The starting design is a 63-residue minibinder stretched along a leupaxin-like protein from Macrosteles quadrilineatus, pairing its strands with the target's. All structures and binding effects described here come from computer prediction, not laboratory measurement.

Target, possibly a single domain: MATEQRSDIYQASDVLEICSLCKKPITDTVLAAMGRTWHVDHFTCVKCGASIRESGFYVVAGKPHCADDYKRLYGKKCSACNQLIDKTIYTALDRHWHPSCFVCRRCSNPISTKEFVEKRGIPYCIDCSRR

Starting binder: QRERVRRIRAIDYAGIVPPPAEPPGYMEILDRKTGKVRVLFAIEIEIDGEYYLQWHEYEYYLQ

The predicted pose of the binder on its target:
Amino acid sequence: MATEQRSDIYQASDVLEICSLCKKPITDTVLAAMGRTWHVDHFTCVKCGASIRESGFYVVAGKPHCADDYKRLYGKKCSACNQLIDKTIYTALDRHWHPSCFVCRRCSNPISTKEFVEKRGIPYCIDCSRR
Amino acid sequence: QRERVRRIRAIDYAGIVPPPAEPPGYMEILDRKTGKVRVLFAIEIEIDGEYYLQWHEYEYYLQ
Repeated sequence: MATEQRSDIYQASDVLEICSLCKKPITDTVLAAMGRTWHVDHFTCVKCGASIRESGFYVVAGKPHCADDYKRLYGKKCSACNQLIDKTIYTALDRHWHPSCFVCRRCSNPISTKEFVEKRGIPYCIDCSRR
Repeated sequence: QRERVRRIRAIDYAGIVPPPAEPPGYMEILDRKTGKVRVLFAIEIEIDGEYYLQWHEYEYYLQ
């Protein structure tokens, strides 16, 4: 269960927070992340350089990644089309698939039932497995 | 006989990502002009024995 982390960045003193990138006082919008404070345009993705302020971010090897780059690099890929799966994922035959990409070998229709028949690693919908 | 009935496991990954490489992050954004604070935090959820991060946010105003 997630707990709300108390904000330690909002000092009760008159001293402004210092930006960890440019080392200058932050006089307007303050972004706090990774135990430091930043101007919002200075907390940036290590891969694309885009400002990380509108959504979550991910840390890999101590470096911030925006959500899009993290998904691109580490997200699950469809075994048929090799593209990111970012909605419903099917797991079948020890692989991951878009629902629309997990198709019967015989009829090429997506297999939308909970079960299917596998013949030597090849998926068939129930109807086609009966002939 | 090499035919087998198999099952598809379907998981809705909308708004979540694969298992985290490092502990979940935390971000706060204070707009000094309005006193609005946006808090973004991640929770770890388990789906079918695998762990994922899901980001949540809320906001409040400083007095």

The binder's first two strands follow target F116–E118 and I89–T91, with binder I8 nestled among hydrophobic residues. A loop crosses target Y58 and Y70, and the third strand pairs with target V30–A32. Mutations are always made in the current lead, initially this starting binder.

## Trial 1

Binder R7 lies near the like-charged target K114, while M27 nestles among target L31, A33, F43, R53 and F57. What does R7→I + M27→K do?

Result: Predicted affinity decreases sharply, and no reliable pose emerges. Burying lysine's charge in a largely hydrophobic pocket is the likely cause, though neither mutation is tested alone.

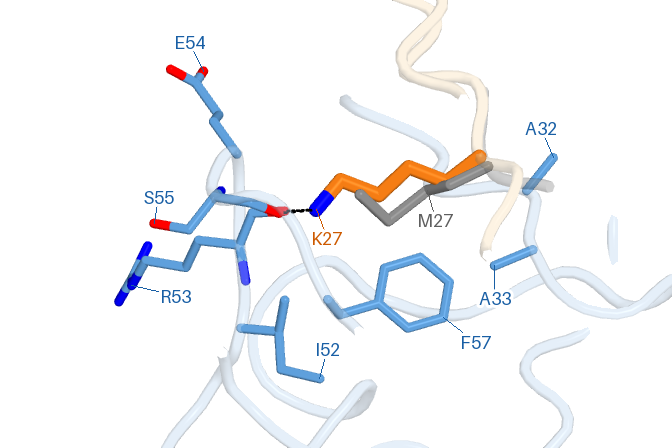
M27→K near target A33, R53 and F57, with the old side chain gray, the new one orange and target residues blue. These views use one predicted model apiece and draw its polar contacts as dashes; some don't hold up in repeat predictions, and the text doesn't count them.

## Trial 2

Binder E3 touches target V117 and forms a salt bridge with target K119; F41 has no steady partner. How does E3→D + F41→Q fare?

Result: The pair is predicted to be harmless, but is not kept. Aspartate preserves both contacts, suggesting that a shorter acid suffices.

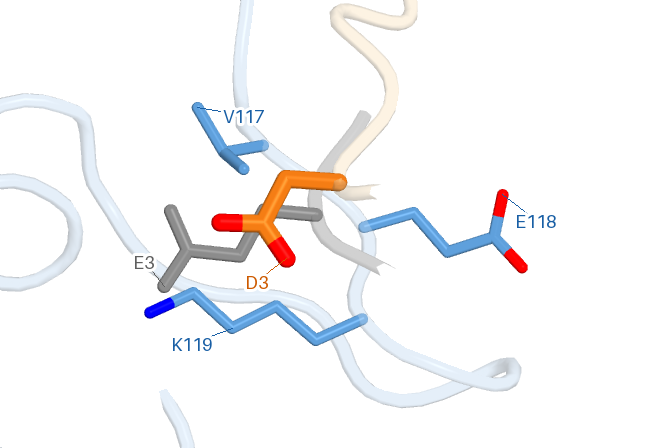
E3→D beside target V117 and K119.

## Trial 3

Binder R32 forms a salt bridge with target E17 and contacts target D28. Binder R2 grazes target E118–R120, and binder Y58 lacks steady contact. What follows from R2→Q + R32→E + Y58→F?

Result: The variant underperforms in silico. E32 still contacts target D28 but loses the salt bridge, and an acid probably suits these acidic neighbors poorly.

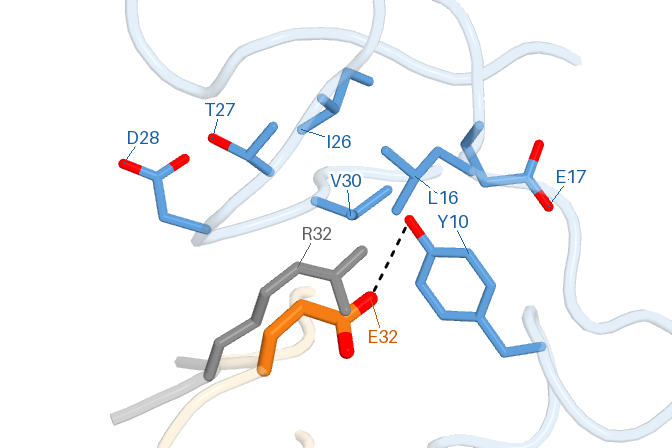
R32→E near target E17 and D28.

## Trial 4

Binder R9 rests against target T91, their backbones paired, and R32 bridges to target E17. What about R9→I + R32→E?

Result: This is expected to be a much weaker binder, with no dependable pose. The drop exceeds trial 3's, so R9→I may compound the charge reversal.

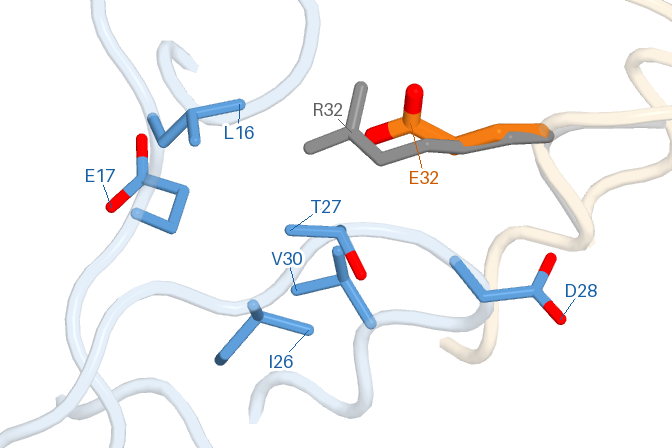
R32→E with target E17, T27 and D28.

## Trial 5

Binder D12 hydrogen-bonds to target T88, P18 leans on target Y70, and L30 on target Y10. How does D12→M + P18→F + L30→V compare?

Result: It is inferior by the score. V30 of the binder keeps its strand pairing and shifts to target I9. M12 and F18 only skim the target, so loosened loop contacts may be responsible.

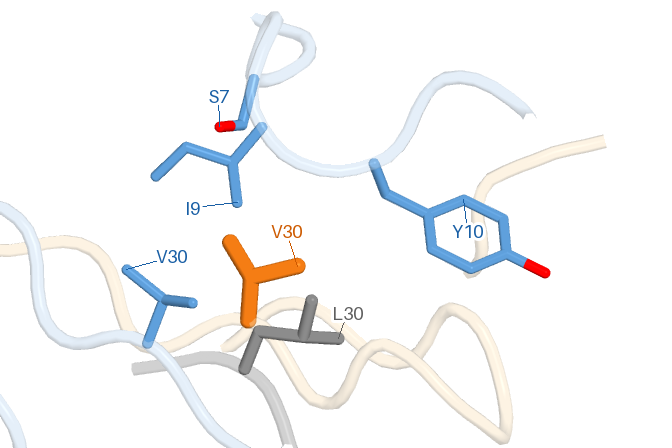
L30→V near target I9, Y10 and V30.

## Trial 6

Binder Y26 brushes target A32–M34 and F57, while E50 forms a salt bridge with target K76. What does Y26→Q + E50→P bring?

Result: Predicted affinity decreases. Q26 remains peripheral, while P50 loses the bridge and, lacking a backbone NH, may disturb its strand.

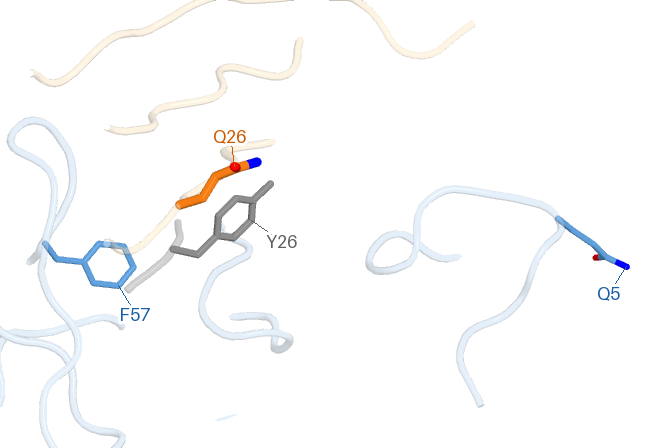
Y26→Q near target Q5 and F57.

## Trial 7

Binder Y13 lies against target K76, K87 and I89. Binder A21 grazes target V59, and F41 has no steady partner. Does Y13→V + A21→L + F41→Y matter?

Result: Predicted affinity holds about level, and the current lead stays. V13 retains target K87 and I89, suggesting that the ring is dispensable. L21 and Y41 make no steady contact.

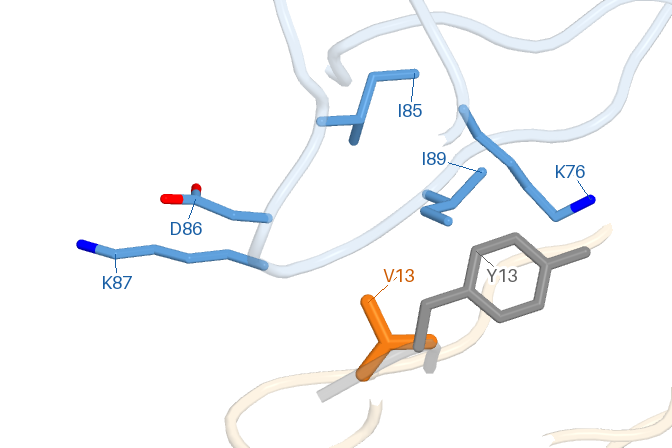
Y13→V beside target K76, K87 and I89.

## Trial 8

Binder L30 touches target Y10 and pairs with target V30; binder Y58 has no steady partner. What happens with L30→V + Y58→E?

Result: The variant roughly ties in silico and is set aside. Valine keeps the pairing and touches target I9 and Y10, which points to the loop mutations as trial 5's problem.

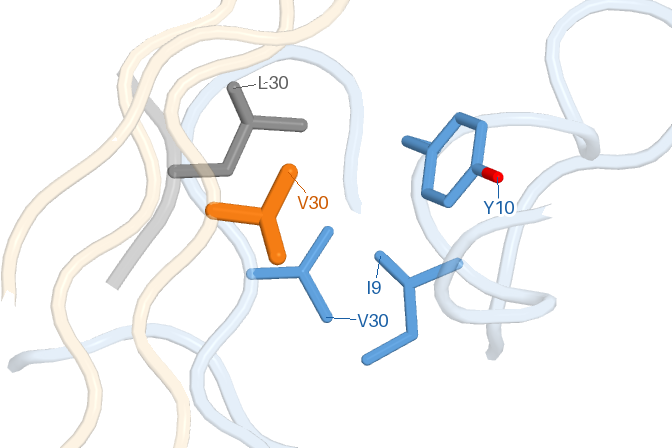
L30→V beside target I9 and Y10.

## Trial 9

Binder V17 sits among target Y58, Y70 and K71, and E22 contacts target V59 and A61. Binder F41 lacks steady contact. How does V17→T + E22→S + F41→W perform?

Result: The combination is predicted to be harmful. T17 disengages, S22 loses the hydrogen bond to target A61, and W41 finds no partner. Polar threonine probably suits the aromatic patch less than valine does.

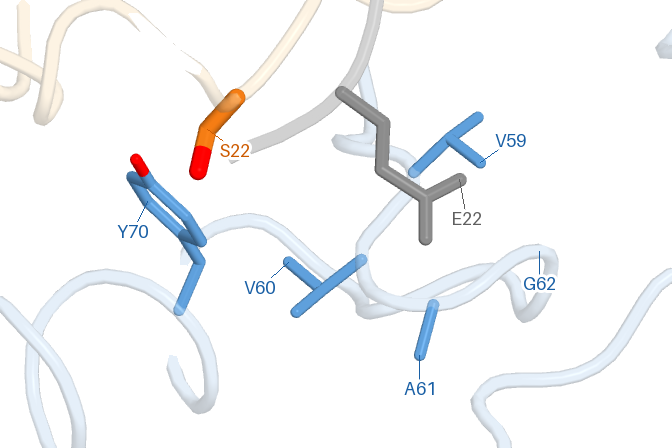
E22→S near target V59 and A61.

## Trial 10

Binder Y13 contacts target K76, K87 and I89, and L40 rests on target S55. What comes of Y13→V + L40→I?

Result: It is about equal by the score and is not adopted. V13 keeps the backbone bond to target K87, while I40 only grazes target S55, apparently a minor contact.

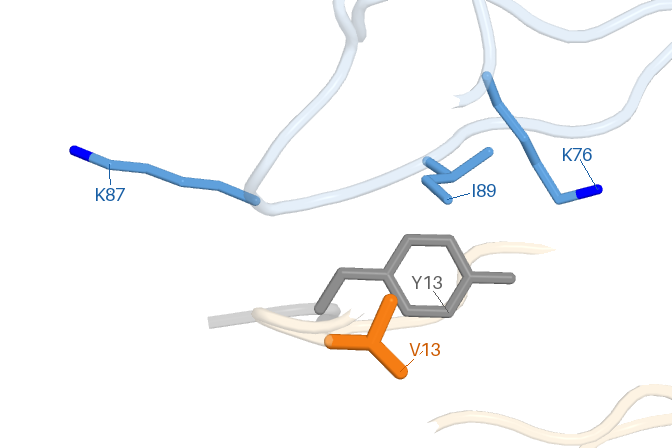
Y13→V with target K76, K87 and I89.

## Trial 11

Binder P18 leans on target Y70, and R32 pairs with the charge of target E17. What does P18→F + R32→H do?

Result: A weaker binder is expected. F18 reaches target G75 and K76, but the shorter, mostly neutral histidine loses the salt bridge. Either mutation could be responsible.

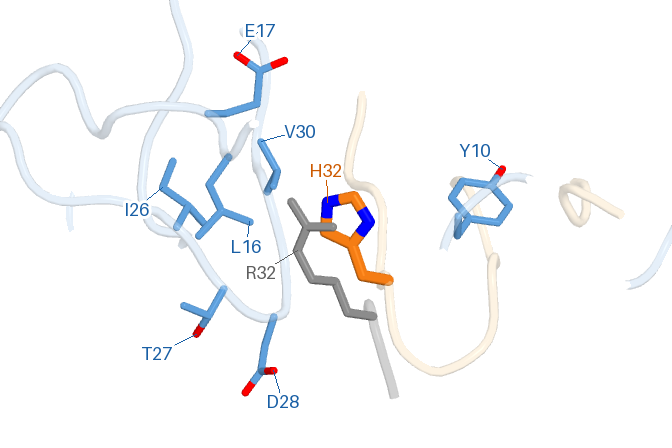
R32→H near target E17 and D28.

## Trial 12

Binder R2 skims target E118–R120, while L30 touches target Y10 and bonds to the backbone of target V30. How does R2→K + L30→P fare?

Result: It underperforms badly in silico, giving no trustworthy pose. Since valine is tolerated here, proline probably breaks the strand pairing.

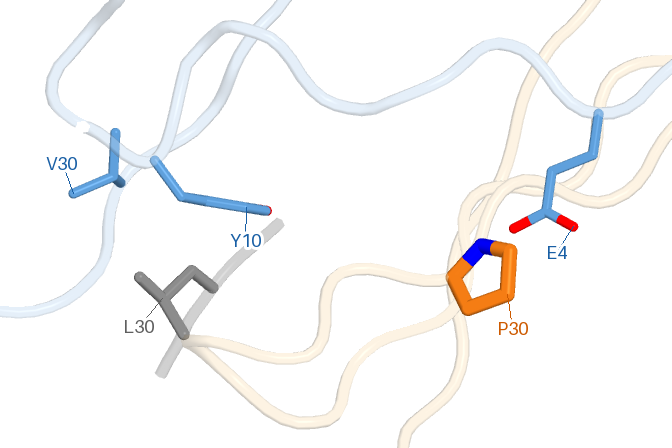
L30→P laid onto the earlier design's pose, near target Y10 and V30.

## Trial 13

Binder G15, in a loop, has no steady partner, and Y26 brushes target A32–M34 and F57. What follows from G15→D + Y26→S?

Result: Predicted affinity increases, and this becomes the current lead. Neither new residue gains a contact. Binder P20 now meets target Y58 and D12 settles against target T88, but binder Y13 loses its hold, so the contacts offer no clear explanation.

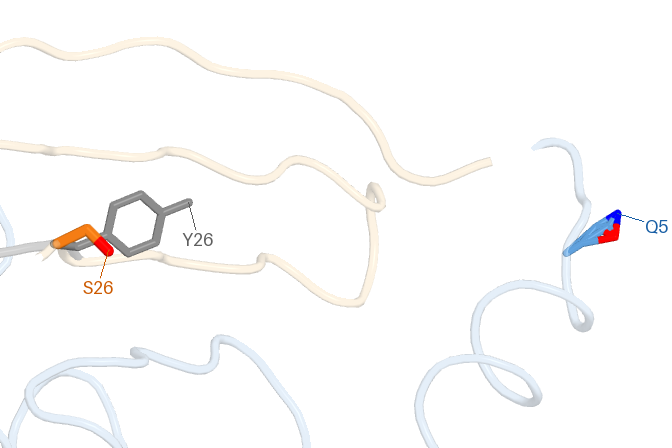
Y26→S near target Q5.

## Trial 14

Binder I16, in a loop, and G25 and I43, in strands, all lack steady target contacts. Does I16→P + G25→Q + I43→V matter?

Result: The variant outperforms the current lead in silico and replaces it. P16 bonds to the backbone of target K76 and touches target I89, while Q25 lies against target F57 and V59. Binder D15 now hydrogen-bonds to target Y58. These additions plausibly explain the gain, as V43 remains unengaged.

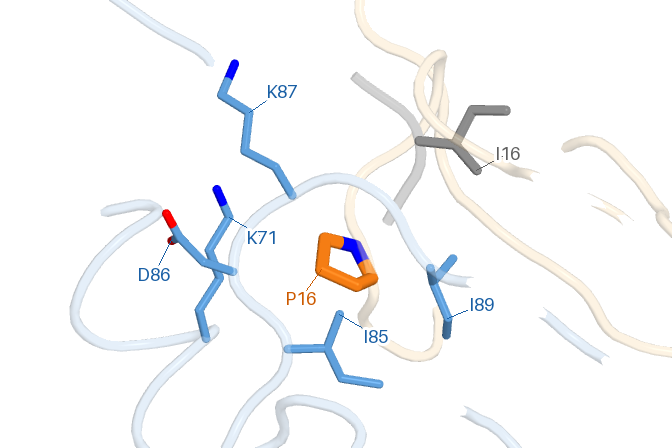
I16→P near target I85 and I89, with the old binder laid onto the new pose.

## Trial 15

Binder Q1 touches target R120, P16 holds target K76 and I89, and V17 meets target Y58, Y70 and K71. What about Q1→F + P16→D + V17→A?

Result: The trio is predicted to be harmful. F1 disengages, D16 loses proline's contacts, and A17 no longer reaches target Y58. The loop probably fits less snugly.

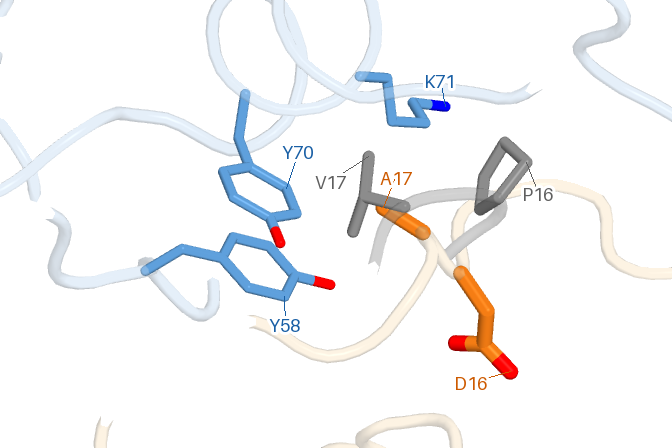
V17→A and P16→D near target Y58, Y70 and K71, with the old binder laid onto the new pose.

## Trial 16

Binder A10 touches target Y90, and F41 has no steady partner. How does A10→E + F41→Y compare?

Result: It is superior by the score and becomes the current lead. The longer E10 spans target T88 and Y90, and Y41 meets target M1. F41→Y also appears in the neutral trial 7, hinting that E10 matters more, though neither is isolated.

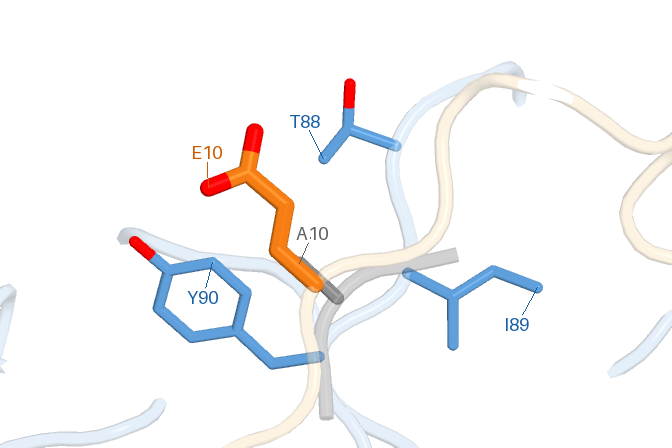
A10→E beside target T88 and Y90.

## Trial 17

Binder D12 rests against target T88, and L53 against target Y58. What does D12→P + L53→T bring?

Result: Predicted affinity decreases. P12 barely reaches target T88, while T53 still touches target Y58. Proline may constrain the loop awkwardly, or threonine may cover the ring less well.

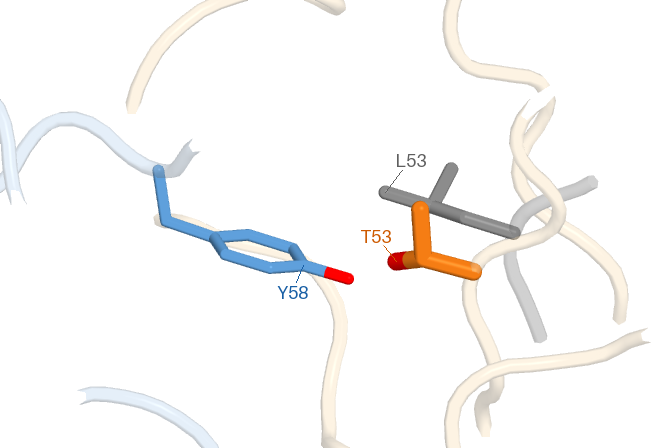
L53→T beside target Y58.

## What the target wants

The best design comes from trial 16 and is expected to be a much stronger binder than the start. It carries A10→E + G15→D + I16→P + G25→Q + Y26→S + F41→Y + I43→V.

Final binder: QRERVRRIREIDYADPVPPPAEPPQSMEILDRKTGKVRVLYAVEIEIDGEYYLQWHEYEYYLQ

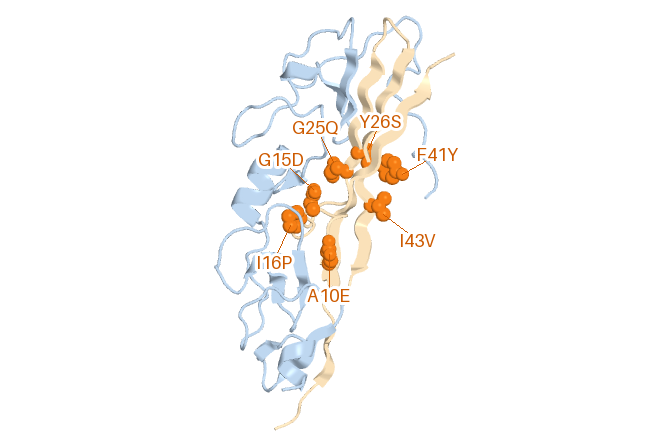
The final complex, with the target pale blue, the binder pale orange and changed side chains as orange spheres.

The predictions favor intact strand pairing, with hydrophobic binder residues at position 27, against target L31, F43 and F57, and at the untested position 8, against target Y90, F102, I111 and F116. They also favor binder R32 opposite target E17, and nonpolar binder V17, P18 and L53 around target Y58 and Y70. Binder E10, D15, P16 and Q25 extend the modelled interface, though each arrives with other mutations.

Binder positions 3, 13 and 30 tolerate a shorter acid, valine and valine, respectively. The predictions disfavor combinations that put charge at 27, proline at 30 or 50, or threonine or alanine at 17, or that replace binder D12 or R32.